Student: The target is tRNA 2-thiouridine synthesizing protein B from Thiopseudomonas alkaliphila: MNQNLPATLHVVATSPYSQQELALCLMAYAATDQLLLVGDAVYGLVQLSGVLSQIAHAGQLYALEEDLQARNIHLPAGVKAINYVGFVELSIQAQRVCTW

The starting minibinder is: MKKYTDEELKSLIKKLIAKLTKLIKKIKENGVDASDEEYDEMLDALADAKEELKSADPGEYYAILIKLARFFRRVLFKFFNPKNLLNQ

This is the structural model for those sequences.
């Protein structure tokens, strides 16, 4: 059992406006997990609400900076922008990495 | 952005290589969707990263890490998704 490390890092790459992966991820999301949005999944930040907003308020919601910049998406309050080094750090620190 | 020392970057590269080695082994053991050719390509990419790190000046560590991290993302999304039910 992990005492001080995040249990699962969830990584989602598809838009919630066209695919169900983010919604399925959020159904499986545990309070000790972290969520990283990459690629088109960053479109989920255009209108931050519901469970995703709760994850952001907990300090557990990340977005890949280069994907935000490529899509001109504004980083909402509570969401942490990271680069690929940050992605590596999260992945190493997590007990598991689960992609959607 | 956080600034990383050369030692920190080297450590992250080593840790990522170790994590990728374990994941690729898991793909071989459980991966219905990985051909022998795909597996060999992944092992070659790891071997190349190890050799790059061995011969690199510290000024090259950041580029090595980013290249390896992009490969890591590819492996995760190709083989470790709900469709495969091999998830971690």
């Amino acid at each position: 059992m992990n005492q001080n490390l995040p249990a699962t890092l969830h990584v989602v790459a598809t838009s919630p406006y066209s695919q169900q992966e983010l919604a399925l991820c959020l159904m499986a999301y545990a309070a000790t997990d972290q969520l990283l949005l990459v690629g088109d999944a960053v479109y989920g930040l255009v209108q931050l609400s519901g469970v995703l907003s709760q994850i952001a308020h907990a300090g557990q919601l990340y977005a890949l900076e280069e994907d935000l910049q490529a899509r001109n998406i504004h980083l909402p309050a509570g969401v942490k922008a990271i680069n690929y080094v940050g992605f590596v750090e999260l992945s190493i620190q997590a007990q598991r990495v689960c992609t959607w | 952005m956080k600034k990383y020392t050369d030692e920190e970057l080297k450590s992250l590269i080593k840790k990522l290589i170790a994590k990728l080695t374990k994941l690729i082994k898991k793909i071989k053991e459980n991966g219905v969707d990985a051909s022998d050719e795909e597996y060999d390509e992944m092992l070659d990419a790891l071997a190349d990263a190890k050799e790059e790190l061995k011969s690199a000046d510290p000024g090259e560590y950041y580029a090595i890490l980013i290249k390896l991290a992009r490969f890591f993302r590819r492996v995760l999304f190709k083989f470790f998704n709900p469709k495969n039910l091999l998830n971690q």

Tutor: All structures and binding effects here are computed, and none has been measured.

Student: The first variant has Asn81Thr and Pro82Lys. The binder's loop residue Asn81 grazes target Thr99, and Pro82, in helix 4, rests on target Trp100. Do these mutations hurt binding?

Tutor: Yes, predicted binding weakens, so the starting design remains the parent. Thr81 gains a hydrogen bond to target Thr99, but Lys82 leaves Trp100 and only brushes Cys98 and Thr99. The binder also shifts, losing the salt bridge from its Lys2 to target Glu89. Those losses may outweigh the new bond.

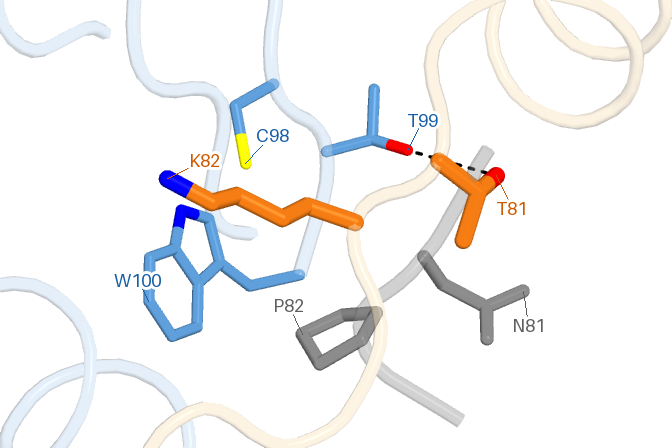
Pro82Lys and Asn81Thr near target Cys98, Thr99 and Trp100, with old side chains gray, new ones orange and target residues blue. Dashes in these pictures mark polar contacts in a single prediction; the discussion ignores those that don't recur across predictions.

Student: In helix 3, Ala69 touches target Tyr84. Arg73 lies against target Val38, Tyr84 and Phe87, hydrogen-bonds to Tyr84 and forms a salt bridge with Asp67. Phe77 covers target Val11, Ala13, Val38 and Thr99. Would Ala69Glu, Arg73Gln and Phe77Leu change binding?

Tutor: No, the prediction is essentially unchanged, and the parent stays. Glu69 sits near the like charge of target Glu66, Gln73 keeps only the hydrogen bond, and Leu77 has no stable contact. These losses don't explain a tie, though the binder adopts a different pose.

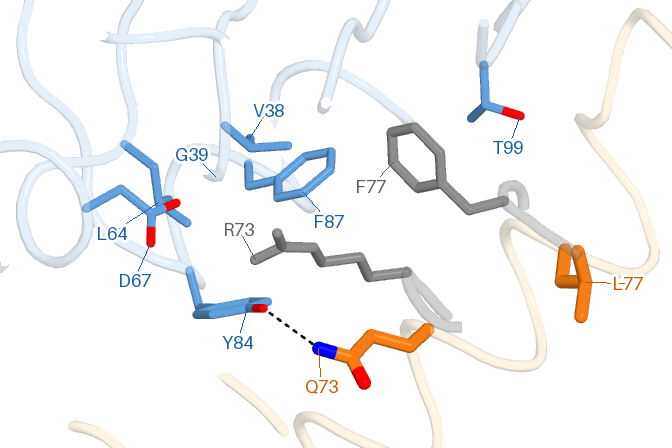
Arg73Gln and Phe77Leu, with target residues including Val38, Asp67, Tyr84 and Phe87.

Student: Phe72, also in helix 3, packs against target Phe87 and Ser91. What's the verdict on Phe72Tyr?

Tutor: Favorable: stronger predicted binding, making this the new parent. Tyr72 keeps both contacts and adds a hydrogen bond to target Ser91, while the binder's Leu76 now meets target Phe87. Tyrosine probably suits this spot because it preserves the ring and offers a hydroxyl to a polar neighbor.

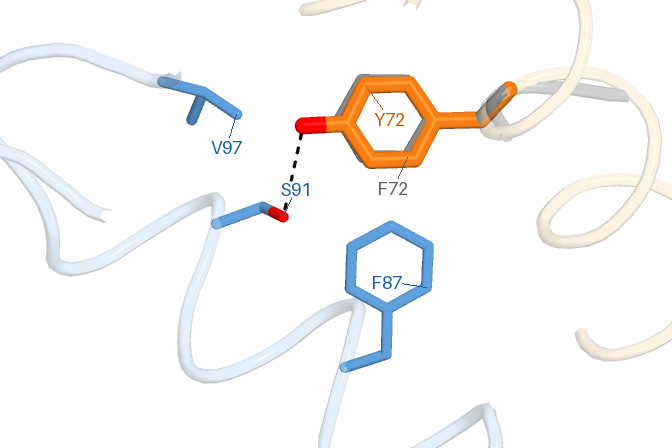
Phe72Tyr beside target Phe87, Ser91 and Val97.

Student: Lys19, in helix 1, skims target Ser91 and Val97, and Pro82 sits on target Trp100. Weaker or stronger with Lys19His and Pro82Leu?

Tutor: Neither, by prediction, so neither mutation is kept. His19 hardly reaches target Ser91. Leu82 stays against Trp100 and makes a backbone hydrogen bond with Thr99, suggesting that another nonpolar side chain can do proline's job.

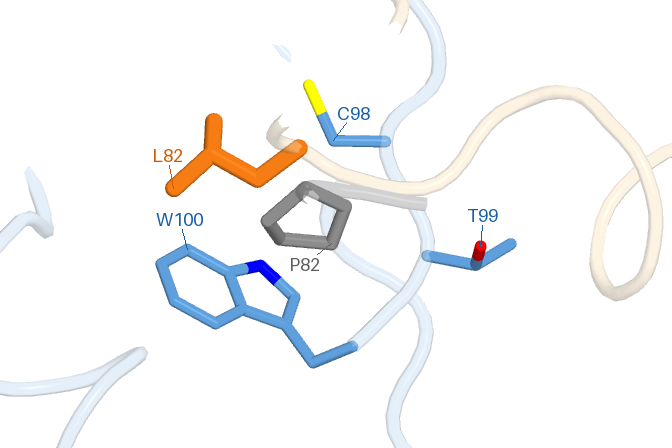
Pro82Leu beside target Cys98, Thr99 and Trp100.

Student: Loop residue Tyr4 packs against target Val85 and Glu89, hydrogen-bonding to the latter, and Phe77 covers the patch around target Val11. Is the effect of Tyr4Arg with Phe77Tyr positive, negative or null?

Tutor: Negative for predicted affinity, so both are dropped. Arg4 forms a salt bridge with target Glu89, but the binder's Lys2 loses its own. Tyr77 retains target Val11 and Ala13 while losing Val38 and Thr99. A hydroxyl may fit this largely nonpolar patch poorly, although either mutation could be responsible.

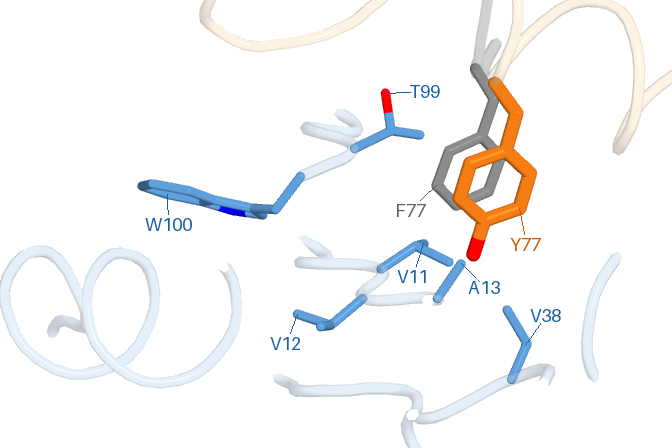
Phe77Tyr among target Val11, Ala13, Val38 and Thr99.

Student: In helix 1, Leu9 grazes target Val85, and Lys19 target Ser91 and Val97. In helix 3, Arg70 pairs with target Glu66 and leans on Tyr84. Is the Leu9Ala, Lys19Ser, Arg70His variant stronger or weaker than the parent?

Tutor: Much weaker in the prediction, and it is discarded. Ala9 and Ser19 make no lasting contact. His70 keeps target Tyr84 but loses the salt bridge, plausibly because histidine is shorter and mostly uncharged. The binder's Lys2 salt bridge and Tyr72 hydrogen bond also vanish, so the damage may be spread widely.

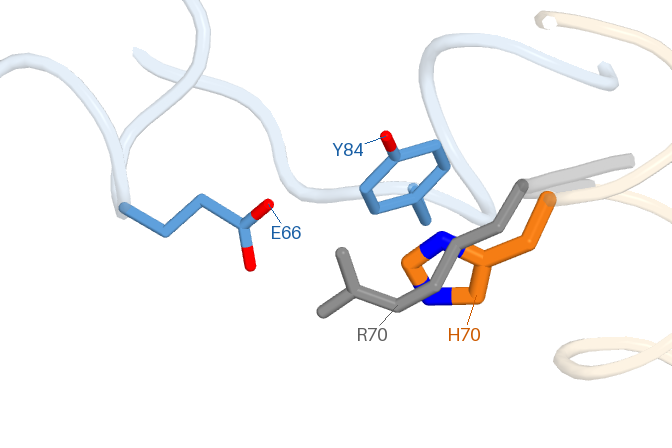
Arg70His with target Glu66 and Tyr84.

Student: Asn81 brushes target Thr99, and Gln88, at the binder's tail, touches target Val97. Do Asn81Thr and Gln88Asn hurt binding?

Tutor: No, they are predicted to help, and both enter the parent. Thr81 still only brushes target Thr99, the shorter Asn88 has no stable contact, and the binder's Asn87 leaves target Cys98. The contacts don't account for this gain.

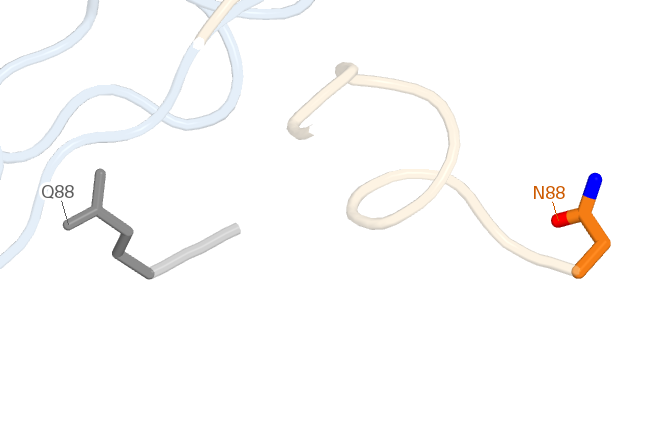
Gln88Asn, with the old binder overlaid on the new pose and no target residue close enough to draw.

Student: Met1, at the other end, skims target Glu65 and Asn83. Ala69 touches target Tyr84, and Phe77 covers its patch, now including target Val12. Would Met1Ser, Ala69Gly and Phe77Ile make any difference?

Tutor: No, essentially none is predicted, and the parent stands. Ser1 loses contact, Gly69 grazes target Tyr84 and Val88, and Ile77 holds only Ala13. The binder's Ile66 gains target Val85, and Thr81 a backbone hydrogen bond to target Thr99, which may compensate. A smaller nonpolar residue at 77 seems tolerable here.

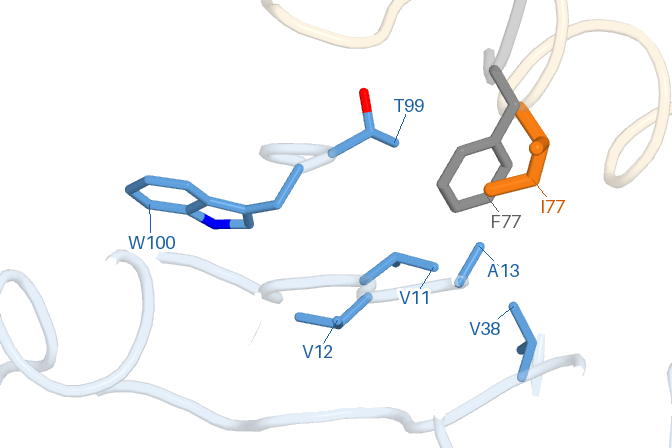
Phe77Ile with target Val11, Val12, Ala13, Val38 and Thr99.

Student: Arg73 bonds to target Asp67 and Tyr84 and lies against Val38 and Phe87, while Pro82 rests on target Trp100. What's the verdict on Arg73Leu with Pro82Lys?

Tutor: Indifferent: no real predicted change, so we keep the parent. Leu73 gives up the polar bonds but still packs against target Tyr84 and Phe87. Lys82 this time stays on Trp100 and makes a backbone hydrogen bond with Thr99, so lysine there isn't necessarily harmful.

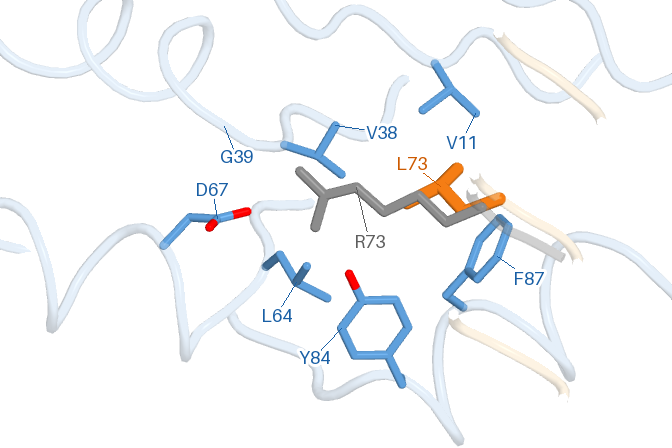
Arg73Leu amid target Val38, Asp67, Tyr84 and Phe87.

Student: Loop residue Ser35 has no regular target contact, whereas Phe77 fills the patch around target Val11 and Val38. Weaker or stronger with Ser35Thr and Phe77Arg?

Tutor: Weaker, as modelled, and neither is retained. Thr35 stays out of contact, and Arg77 just grazes target Thr99. The binder's Arg73 also loses its salt bridge to target Asp67. The likely culprit is a charged group replacing a ring on a nonpolar surface.

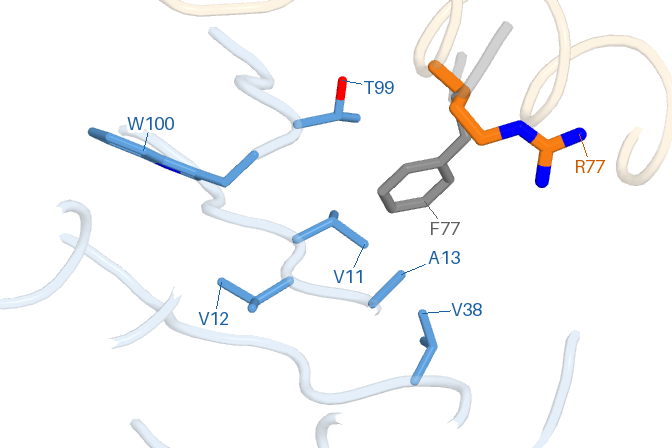
Phe77Arg with target Val11, Ala13, Val38 and Thr99.

Student: Take Arg73Leu alone, replacing the arginine that bonds to target Asp67 and Tyr84. Is its effect positive, negative or null?

Tutor: Null, according to the prediction, leaving the parent in place. Leu73 again packs against target Tyr84 and Phe87. This isolates the mutation: the salt bridge and hydrogen bond appear dispensable when leucine covers those rings.

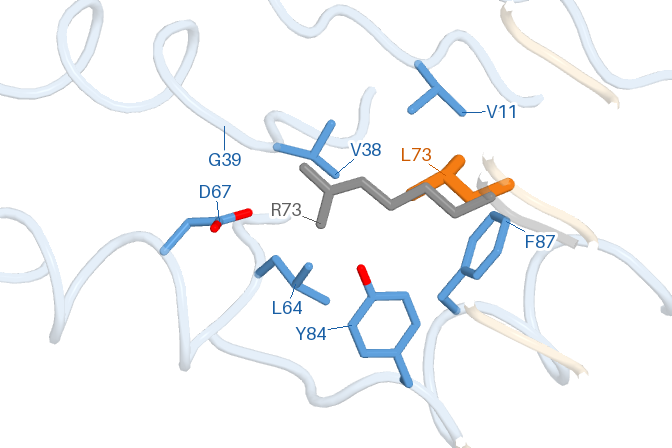
Arg73Leu alongside target Val38, Asp67, Tyr84 and Phe87.

Student: Met1 skims target Glu65 and Asn83, Tyr72 meets target Phe87 and hydrogen-bonds to Ser91, and Thr81 brushes target Thr99. Is the Met1Ser, Tyr72Phe, Thr81Ser variant stronger or weaker than the parent?

Tutor: It is predicted to be weaker and is set aside. Ser1 and Ser81 make only glancing contacts, much like their predecessors. Phe72 keeps the packing but cannot hydrogen-bond to target Ser91. That is the probable cause, since adding this hydroxyl alone helped earlier.

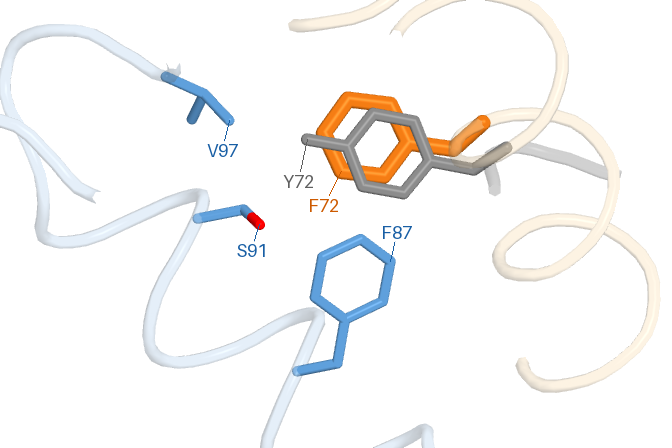
Tyr72Phe beside target Phe87, Ser91 and Val97.

Student: Asp57 sits in a binder loop with no stable target contact. Does Asp57Lys hurt binding?

Tutor: No, predicted binding is essentially unchanged, and so is the parent. Lys57 also makes no stable contact, presumably leaving the reversed charge too far away to matter.

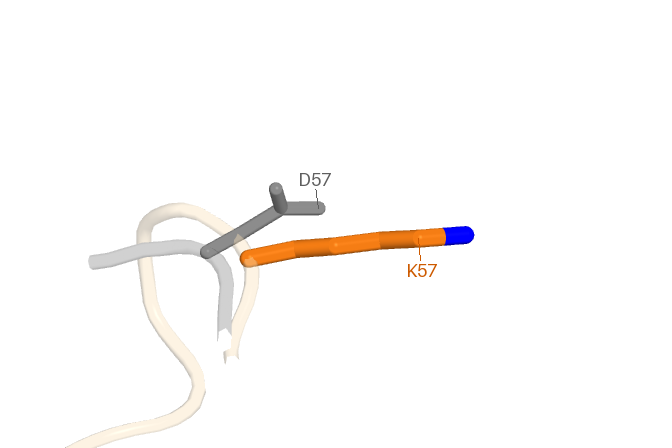
Asp57Lys, with no target residue near enough to draw.

Student: Glu38, in helix 2, is clear of the interface, while Ile66 and Ala69, in helix 3, both touch target Tyr84. Would Glu38Asp, Ile66Thr and Ala69Gly change binding?

Tutor: Yes, it is predicted to strengthen, and all three join the parent. Asp38 remains out of contact, Thr66 keeps target Tyr84, and Gly69 lightly touches Tyr84, Phe87 and Val88. Smaller residues might let the helix settle against Tyr84, but the contacts give no clear explanation, and Ala69Gly also appeared in an earlier tie.

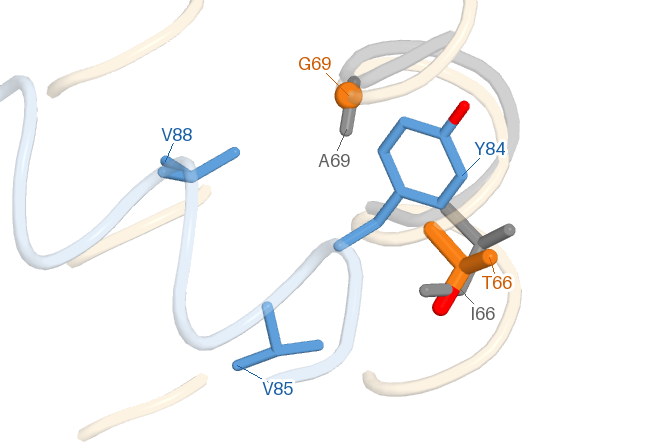
Ile66Thr and Ala69Gly facing target Tyr84, Val85 and Val88.

Student: Lys19 grazes target Ser91 and Val97, and Phe77 covers target Val11, Ala13, Val38 and Thr99. What's the verdict on Lys19Ile with Phe77Arg?

Tutor: Unfavorable: far weaker predicted binding, so the parent stays. Ile19 gains target Ile92, but Arg77 hardly reaches Ala13, and the binder's Leu76 loses target Phe87. Both variants with Arg77 leave this patch uncovered and lose ground, which suggests it rejects charge.

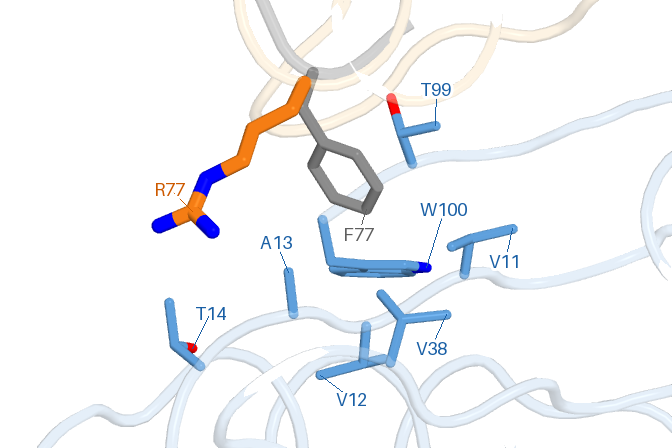
Phe77Arg near target Val11, Ala13, Val38 and Thr99.

Student: In helix 1, Lys15 lies against target Ile92 and Lys19 skims target Ser91 and Val97. Arg73 spans target Val38, Asp67, Tyr84 and Phe87. Weaker or stronger with Lys15Met, Lys19Asn and Arg73Ala?

Tutor: Weaker by prediction, and none is kept. Met15 holds target Ile92, Asn19 grazes it, and Ala73 retains only Phe87. Despite new contacts at the binder's tail, Thr66 loses target Tyr84 and Tyr72 its hydrogen bond. Alanine may be too small where leucine sufficed, though the other mutations could contribute.

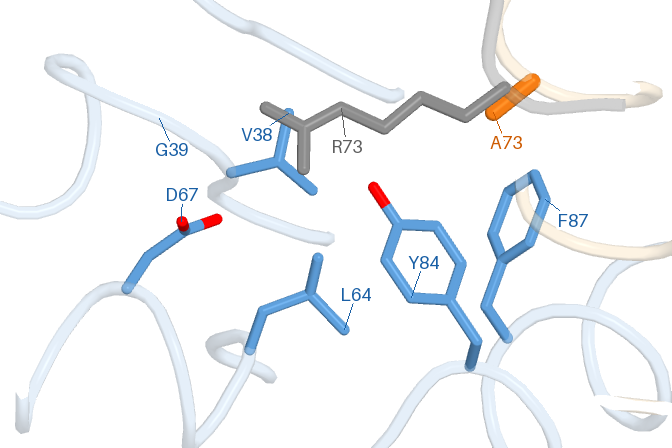
Arg73Ala with target Val38, Asp67, Tyr84 and Phe87.

Student: Which design comes out best overall?

Tutor: The current parent, carrying Glu38Asp, Ile66Thr, Ala69Gly, Phe72Tyr, Asn81Thr and Gln88Asn. It has a confidently modelled interface and is predicted to bind far better than the starting design: MKKYTDEELKSLIKKLIAKLTKLIKKIKENGVDASDEDYDEMLDALADAKEELKSADPGEYYAILTKLGRFYRRVLFKFFTPKNLLNN

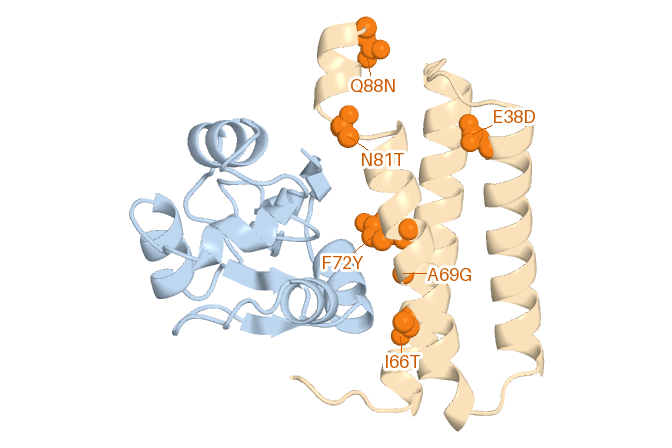
The whole final complex, with the target pale blue, the binder pale orange and side chains that differ from the start as orange spheres.

Student: What does this target want from a binder?

Tutor: The predictions favor helix 3 lying across target Tyr84, Phe87 and Ser91. The clearest preference is tyrosine at binder position 72, packing on Phe87 and hydrogen-bonding to Ser91. Position 73 works with arginine or leucine against the target's rings. Position 77 suits a nonpolar residue, with phenylalanine covering the target's Val11 patch most fully. Small residues at 66 and 69 belong to a favorable combination, without individual credit.

Around that core, the best design keeps salt bridges from Arg70 to target Glu66 and from Lys2 to target Glu89, with Tyr4 and Leu65 against target Val85, Leu16 against target Val88 and Pro82 against target Trp100. Their separate contributions are uncertain.

The predictions argue most against arginine at 77 and removing Tyr72's hydroxyl. Tyrosine at 77, histidine at 70 and alanine at 73 also deserve caution, though each appears only alongside other mutations.